The surface this nanobody covers is a stretch of helices, a loop and the neighboring strands on an antibiotic biosynthesis monooxygenase from Kutzneria sp. CA-103260. It mixes nonpolar side chains with charged ones. All structures and binding effects here are predictions from modelled interfaces, not measurements.

Target: MSNGAVIIISVTTTLADRSDRDRLAELLTASRVETLKEPGVVEYKITADFRDPRVLHSLEIYRDEAGLRAHAEAPHLRAVLAATSTMDIKMDATAWTGDTEPFDLSSFLV

Starting nanobody: DVQLQESGGGLVQAGGSLRLSCAASGSTSGIDSMGWWRQAPGKEREFVARINSSGKILLADSVKGRFTISIDSAENTLALQMNRLKPEDTAVYYCFALAYFQYWGQGTQVTVSS

This is the structural model for those sequences.
Amino acid sequence: MSNGAVIIISVTTTLADRSDRDRLAELLTASRVETLKEPGVVEYKITADFRDPRVLHSLEIYRDEAGLRAHAEAPHLRAVLAATSTMDIKMDATAWTGDTEPFDLSSFLV
Amino acid sequence: DVQLQESGGGLVQAGGSLRLSCAASGSTSGIDSMGWWRQAPGKEREFVARINSSGKILLADSVKGRFTISIDSAENTLALQMNRLKPEDTAVYYCFALAYFQYWGQGTQVTVSS
Repeated sequence: MSNGAVIIISVTTTLADRSDRDRLAELLTASRVETLKEPGVVEYKITADFRDPRVLHSLEIYRDEAGLRAHAEAPHLRAVLAATSTMDIKMDATAWTGDTEPFDLSSFLV
Repeated sequence: DVQLQESGGGLVQAGGSLRLSCAASGSTSGIDSMGWWRQAPGKEREFVARINSSGKILLADSVKGRFTISIDSAENTLALQMNRLKPEDTAVYYCFALAYFQYWGQGTQVTVSS
């Protein structure tokens, strides 16, 4: 079970302004359709920061390192990178590995 | 991971030329494009030039006609030929590689004296 530990990546992405943030968000949202078709992708969520209009957050989960590598080389991601290559983009990312066995939340719910 | 190492910076008089180099190593197969940004004292960093994997080039308007970007794919080496340098070109020049993450070199100082 645990030999298939996933890779979990949390990214905070800061753009120069709201206009660049909204453009990147639009491109990533369109690209996400293809990203979710990748067999190595478990989860790919993108959200706008509630308070800072320059900021996006993403949560990405890959089945293994090969899944992450395949996404990193995907044509739909390369298209986003090409479209934003002159934007000043600051990324802060944290990655973990983890077992995907469900944790039972019933004791915390009513 | 991708590691980038710049070289070729230095002091040059206005009107002169410099050639910057950037060697890339590590996991380079996922790189979409490579290029240069610069940061002058007291300013935000700004885009200078990039070249993508198909050889398409984009230059900032401020350097068009003076700077040329190229890549030697056999040696994974990016070059920036800077001609007719002006004092306003004075900056730290950073090599970057655009992939899933952005990778940056440590920078090389270019100083153009008038």

Numbering runs sequentially along each chain, with no antibody scheme. Mutated residues always belong to the binder, and the partners they touch to the target. Each step modifies the baseline, the best design so far, and is compared with it.

Problem 1. In CDR1, Ser29 hydrogen-bonds to Glu73 and, through backbone, to Arg78, while Asp32 rests against Arg78 and Leu81. What do Ser29 to Pro and Asp32 to Tyr do?

Solution. Computed binding goes up, and both mutations are kept. Pro29 lies against Arg69 and Glu73, Tyr32 covers Leu81 and Ala82, and the binder's Ser53 gains a hydrogen bond to Arg78. Proline may stiffen the loop and tyrosine may suit the nonpolar patch, though their shares cannot be separated.

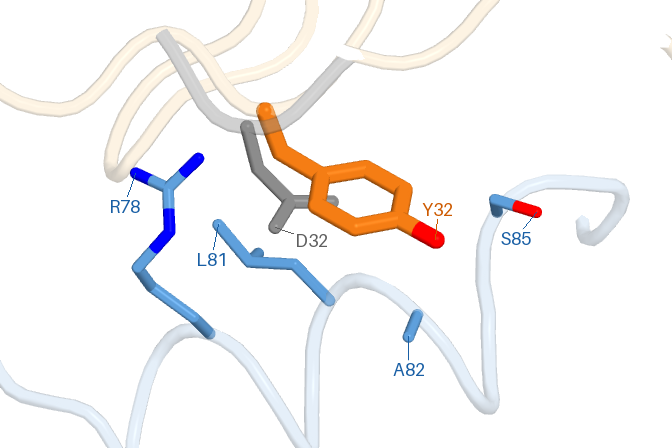
Asp32 to Tyr near Arg78, Leu81 and Ala82, with the old side chain gray, the new one orange and target residues blue. Here and below, any dashes link polar atoms that lie close in one sampled model; the discussion ignores those that don't recur across predictions.

Problem 2. Tyr32 covers Leu81 and Ala82, and Phe101 in CDR3 touches Met91 and Ala93. What follows from Tyr32 to Trp with Phe101 to Tyr?

Solution. Predicted binding is much weaker, with no reliable pose from which to read contacts. Either larger side chain might crowd its site.

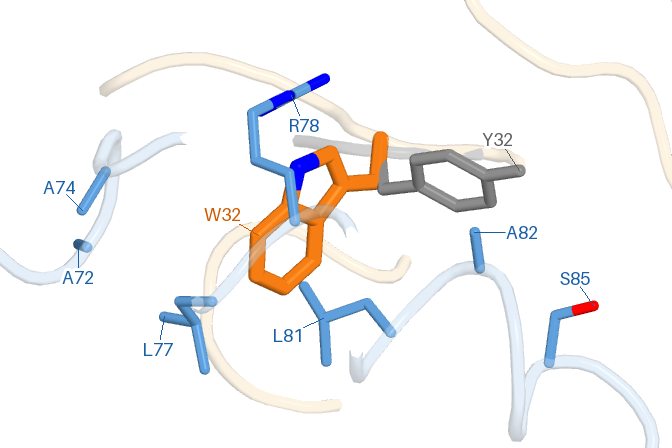
Tyr32 to Trp, overlaid on the earlier pose, near Arg78, Leu81 and Ala82.

Problem 3. What about Tyr32 to Gly alone, at that same Leu81 and Ala82 patch?

Solution. Computed binding goes down, and the pose is uncertain. Glycine has no side chain to cover the patch and may also loosen the loop.

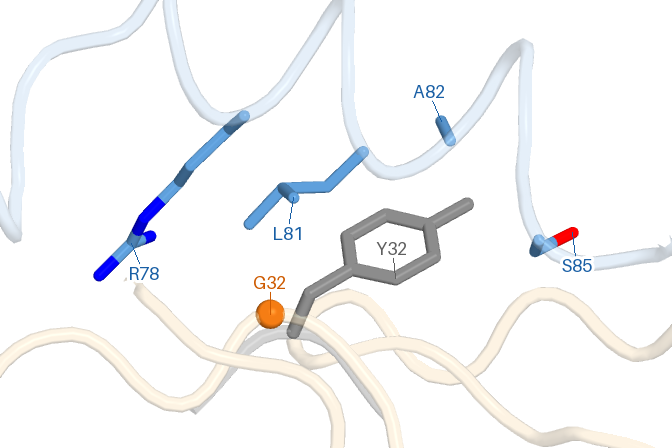
Tyr32 to Gly near Leu81 and Ala82.

Problem 4. Pro29 sits against Arg69 and Glu73. How does Pro29 to Ala fare?

Solution. Predicted binding is far weaker, and the binder has no dependable placement. Alanine lacks the ring that restrains the backbone, which may help shape CDR1.

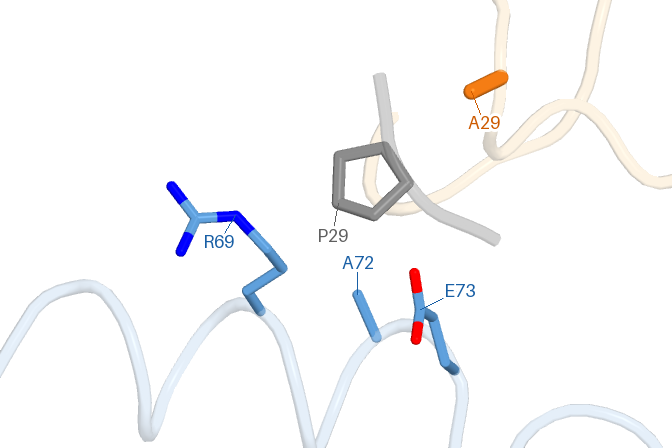
Pro29 to Ala, overlaid on the earlier pose, near Arg69, Ala72 and Glu73.

Problem 5. In CDR3, Ala99 grazes Leu81, while Tyr100 hydrogen-bonds to Glu60 and contacts His71, Ala72 and Leu77. What comes of Ala99 to Phe with Tyr100 to Thr?

Solution. Computed binding goes down sharply, leaving no clear pose. Threonine is probably too short to reach Glu60, and Phe99 may not fit.

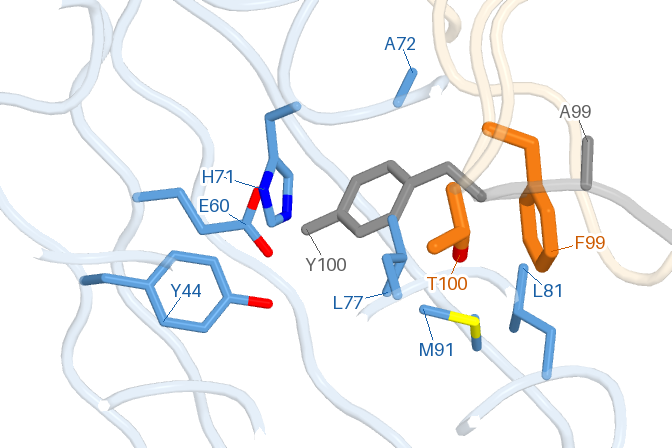
Tyr100 to Thr and Ala99 to Phe near Glu60, His71, Leu77 and Leu81.

Problem 6. Pro29 still meets Arg69 and Glu73. What does Pro29 to Leu do?

Solution. Predicted binding is weaker, without a settled pose. Leucine costs less than alanine, perhaps because its bulk offers some contact, but neither matches proline.

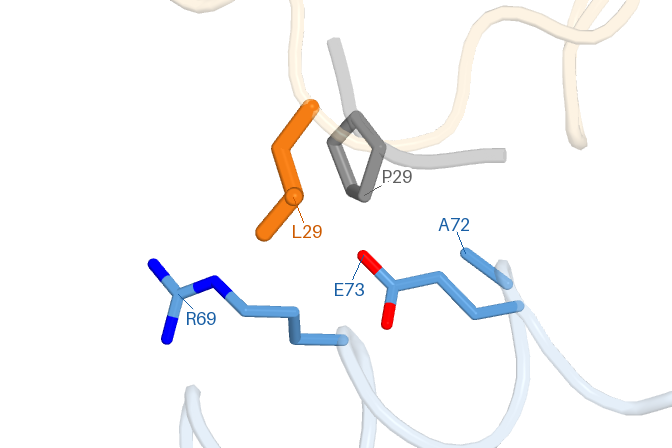
Pro29 to Leu near Arg69, Ala72 and Glu73.

Problem 7. Leu98 in CDR3 lies against Leu81 and Ser85, and Ala99 brushes Leu81. How do Leu98 to Phe and Ala99 to Val compare?

Solution. Computed binding goes down steeply, and no trustworthy pose emerges. Both remain nonpolar but grow, so space beside the helix may be limited.

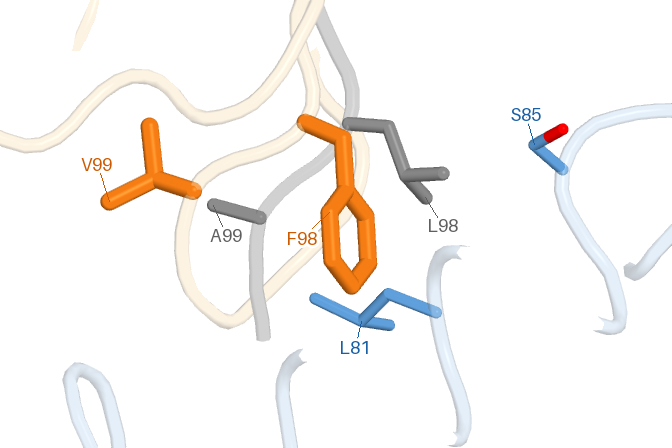
Leu98 to Phe and Ala99 to Val, overlaid on the earlier pose, near Leu81 and Ser85.

Problem 8. Pro29 touches Arg69 and Glu73, Tyr100 bonds to Glu60, and Phe101 meets Met91 and Ala93. What happens with Pro29 to Tyr, Tyr100 to Phe and Phe101 to Tyr?

Solution. Predicted binding is much weaker, and the pose is unresolved. Phe100 lacks the hydroxyl for Glu60, but losing proline could be enough to explain the drop.

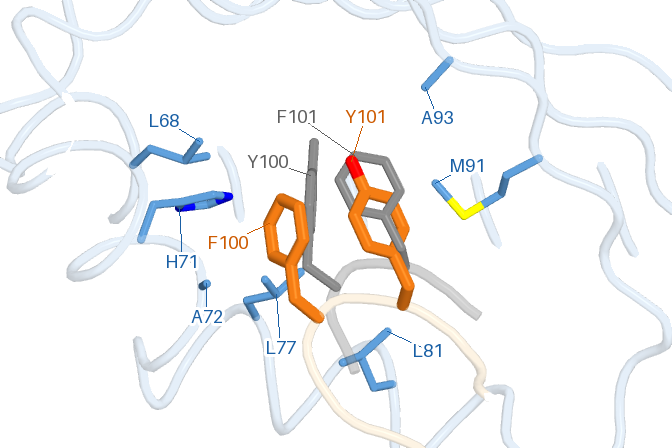
Tyr100 to Phe and Phe101 to Tyr near His71, Leu77, Met91 and Ala93.

Problem 9. Arg50 in CDR2 lightly touches Ser85, Ala99 grazes Leu81, and Tyr100 reaches Glu60. What do Arg50 to Ser, Ala99 to Ser and Tyr100 to Trp bring?

Solution. Computed binding goes far down, with no firm pose. Tryptophan may fit tyrosine's site poorly, though either serine could contribute.

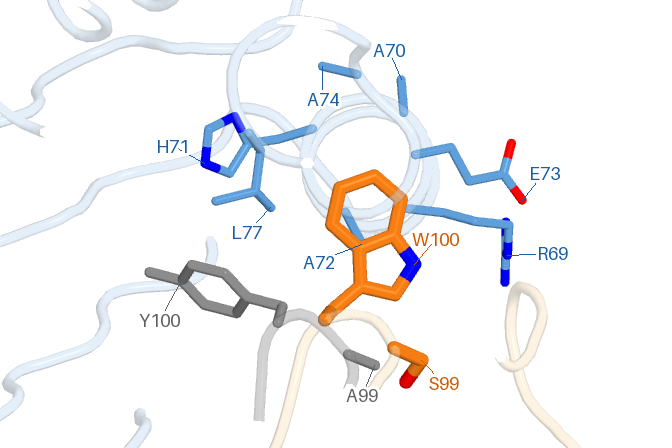
Tyr100 to Trp and Ala99 to Ser, overlaid on the earlier pose, near His71, Ala72 and Leu77.

Problem 10. Ile31 in CDR1 makes a backbone hydrogen bond with Arg78, and Leu98 contacts Leu81 and Ser85. What results from Ile31 to Pro with Leu98 to Asn?

Solution. Predicted binding is far weaker, and placement is uncertain. Proline could distort the backbone here, and asparagine is a polar partner for nonpolar Leu81.

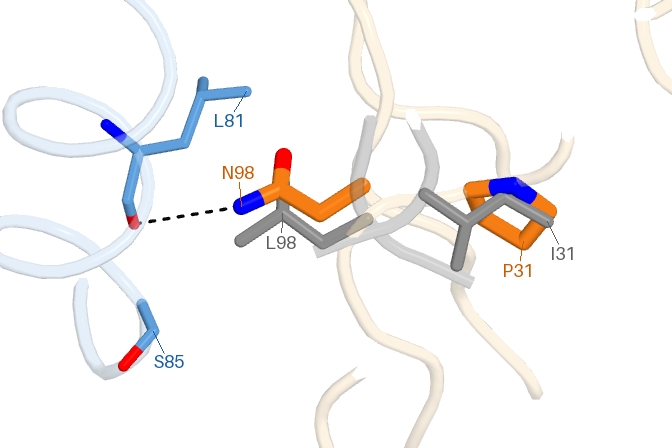
Leu98 to Asn and Ile31 to Pro, with Leu81 and Ser85 drawn.

Problem 11. Ser53 in CDR2 hydrogen-bonds to Arg78. What is the effect of Ser53 to Asp?

Solution. Computed binding goes up substantially, and Asp53 joins the baseline. It forms a salt bridge with Arg78, while the binder's Pro29 adds contact with Ala72. Pairing opposite charges likely explains this single mutation's gain.

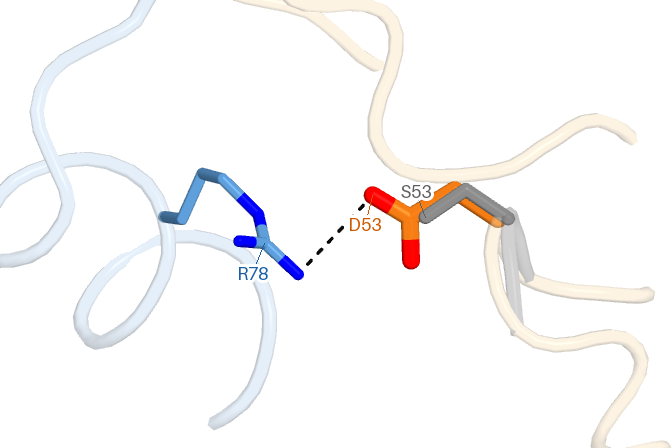
Ser53 to Asp beside Arg78.

Problem 12. Tyr32 and Leu98 both touch Leu81, and Phe101 contacts Met91 and Ala93. How do Tyr32 to Asp, Leu98 to Glu and Phe101 to Trp fare?

Solution. Predicted binding is much weaker, with no convincing pose. Burying acids against Leu81 is probably costly, and tryptophan may be too large.

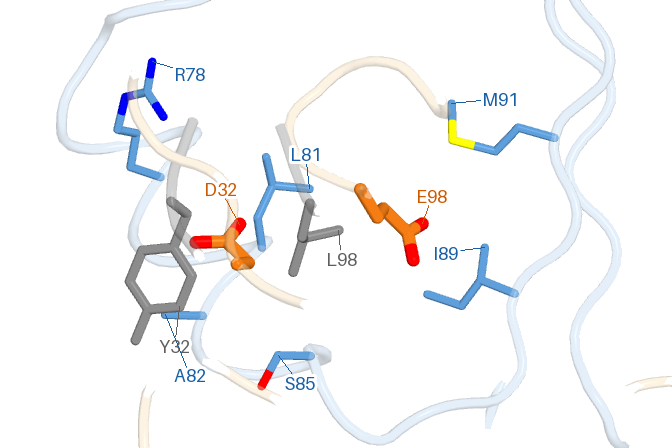
Tyr32 to Asp and Leu98 to Glu near Arg78, Leu81 and Ser85.

Problem 13. Gln102 in CDR3 rests on Ile89. What does Gln102 to Ile do?

Solution. Computed binding is about unchanged, so the baseline stays. Ile102 touches Met91 as well as Ile89, and the binder's Trp104 hydrogen-bonds to the Ile89 backbone. Why these added contacts bring no clear gain is unexplained.

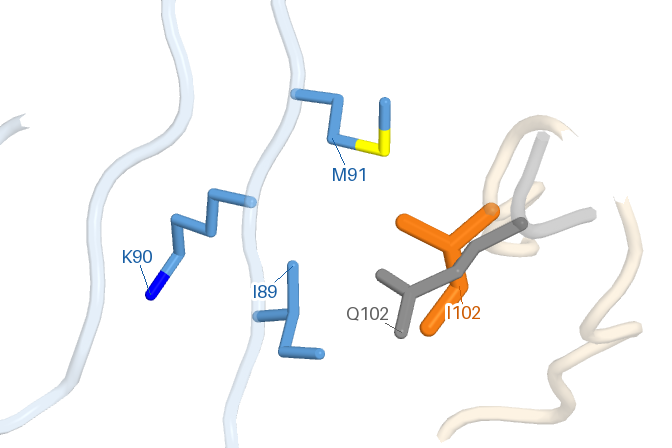
Gln102 to Ile near Ile89, Lys90 and Met91.

Problem 14. Ile57 in CDR2 has no steady partner, Phe101 touches Met91 and Ala93, and Gln102 touches Ile89. What comes of Ile57 to Thr, Phe101 to Leu and Gln102 to Ile?

Solution. Predicted binding is stronger, and all three are carried forward. Leu101 adds Val11 to its partners, Ile102 spans Ile89, Lys90 and Met91, and Thr57 makes no lasting contact. The binder's Tyr100 now reaches Ile9 and Leu68, and its Trp104 bonds to the Ile89 backbone. Leucine may seat CDR3 more snugly on the strands, but no variant isolates it.

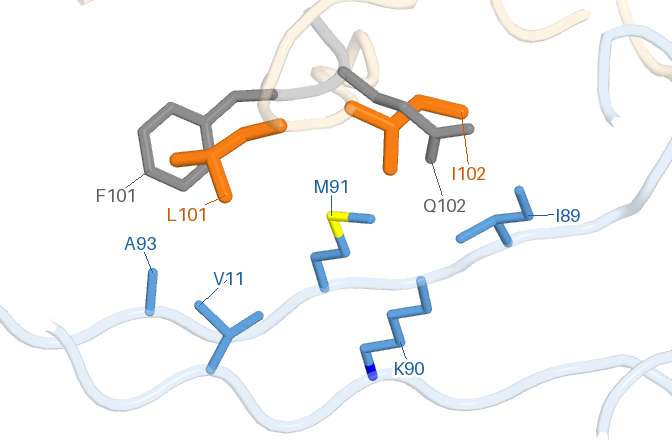
Phe101 to Leu and Gln102 to Ile near Val11, Ile89, Met91 and Ala93.

Problem 15. Tyr100 bonds to Glu60 amid Ile9, Leu68, His71, Ala72 and Leu77, while Leu101 touches Val11, Met91 and Ala93. What about Tyr100 to Asn with Leu101 to Tyr?

Solution. Computed binding goes down heavily, and no pose is reliable. Asparagine probably underfills its site, while tyrosine may push a hydroxyl into nonpolar surroundings.

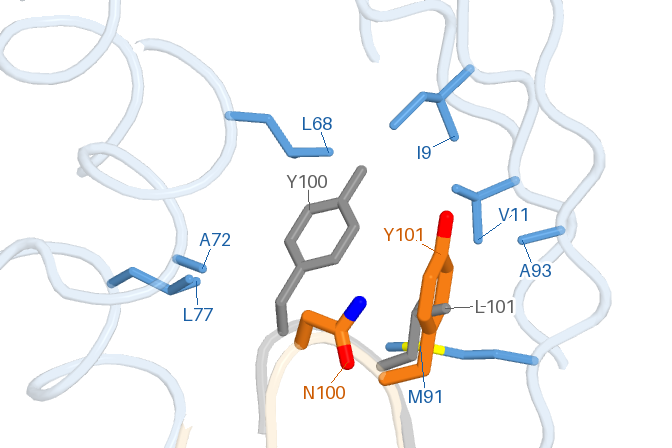
Tyr100 to Asn and Leu101 to Tyr, overlaid on the earlier pose, near Ile9, Val11, Leu68 and Met91.

Problem 16. Tyr32 covers Leu81 and Ala82, neighboring Ser33 skims Ser85, and Asp53 pairs with Arg78. What follows from Tyr32 to His, Ser33 to Gly and Asp53 to Thr?

Solution. Predicted binding is about the same, and the baseline stands. His32 meets Arg78 and Leu81, while Gly33 and Thr53 lack steady partners. The binder's Pro29 leaves Arg69 and Glu73, and its Tyr100 no longer presses against Glu60. However, its Trp37 and Arg50 bond to the backbones of Ser85 and Ala82, respectively, and its Phe96 touches Ser85. These gains may offset the lost salt bridge.

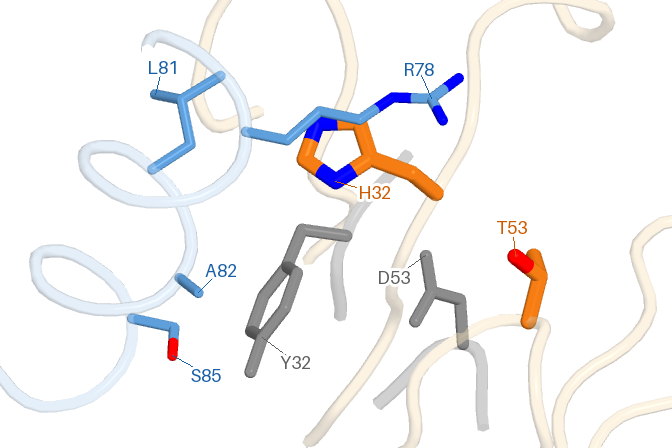
Tyr32 to His and Asp53 to Thr near Arg78, Leu81 and Ala82.

Problem 17. Tyr32 lies on Leu81 and Ala82, and Tyr100 occupies the site around Glu60. What do Tyr32 to Leu and Tyr100 to His do?

Solution. Predicted binding is far weaker, with the pose in doubt. Histidine may fall short of Glu60, and leucine lacks the flat ring of Tyr32 or His32.

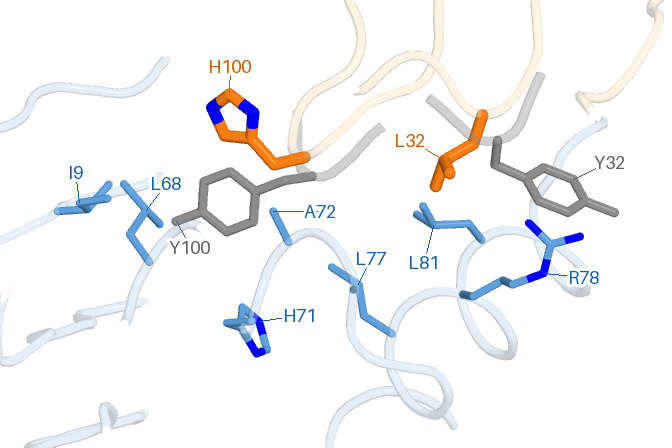
Tyr100 to His and Tyr32 to Leu, overlaid on the earlier pose, near His71, Leu77 and Leu81.

Problem 18. Pro29 contacts Arg69, Ala72 and Glu73, Asp53 pairs with Arg78, and Leu98 meets Leu81 and Ser85. How do Pro29 to Asp, Asp53 to Asn and Leu98 to Met compare?

Solution. Computed binding goes down markedly, and no dependable pose remains. Asp29 may repel Glu73 and Asn53 cannot form a salt bridge, while methionine's part is unknown.

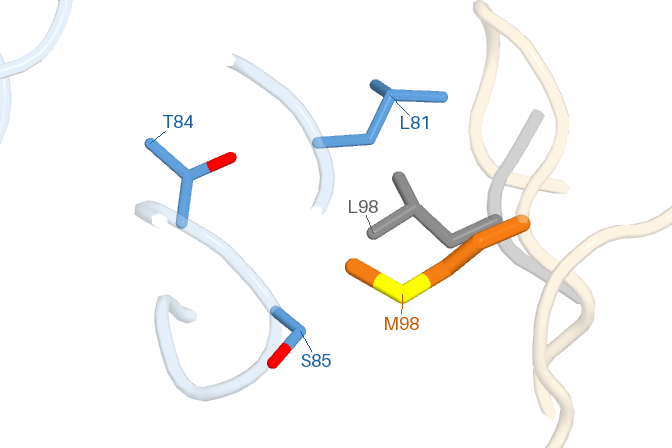
Leu98 to Met, overlaid on the earlier pose, near Leu81, Thr84 and Ser85.

The best design comes from step 14 and carries Pro29, Tyr32, Asp53, Thr57, Leu101 and Ile102. Its predicted binding is much stronger than at the start, and its interface is modelled with confidence.

Final nanobody: DVQLQESGGGLVQAGGSLRLSCAASGSTPGIYSMGWWRQAPGKEREFVARINDSGKTLLADSVKGRFTISIDSAENTLALQMNRLKPEDTAVYYCFALAYLIYWGQGTQVTVSS

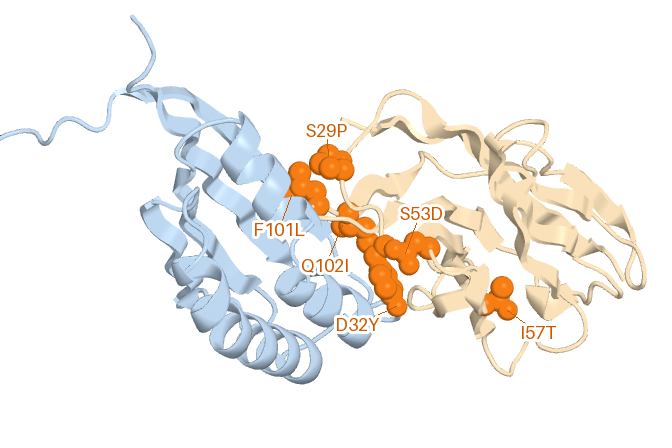
The final complex, with the target pale blue, the binder pale orange and side chains that differ from the start as orange spheres.

The predictions favor proline at binder position 29 against the target's Arg69, Ala72 and Glu73, an aromatic ring at 32 over Leu81, and aspartate at 53 facing Arg78, although other contacts may compensate for that salt bridge. In CDR3 they favor Leu98 against Leu81, Tyr100 reaching Glu60 through largely nonpolar surroundings, and aliphatic side chains at 101 and 102 along Val11, Ile89, Met91 and Ala93. The binder's unchanged framework residues Trp37, Arg45 and Phe47 hold the target loop from Thr86 to Asp88, with Arg45 pairing with Asp88.

The clearest things to avoid are replacing Pro29 and stripping position 32 to glycine. The predictions also disfavor replacing Leu98, Ala99 or Tyr100, or putting tyrosine or tryptophan at 101, but those mutations appear only in combinations, so their individual costs are uncertain.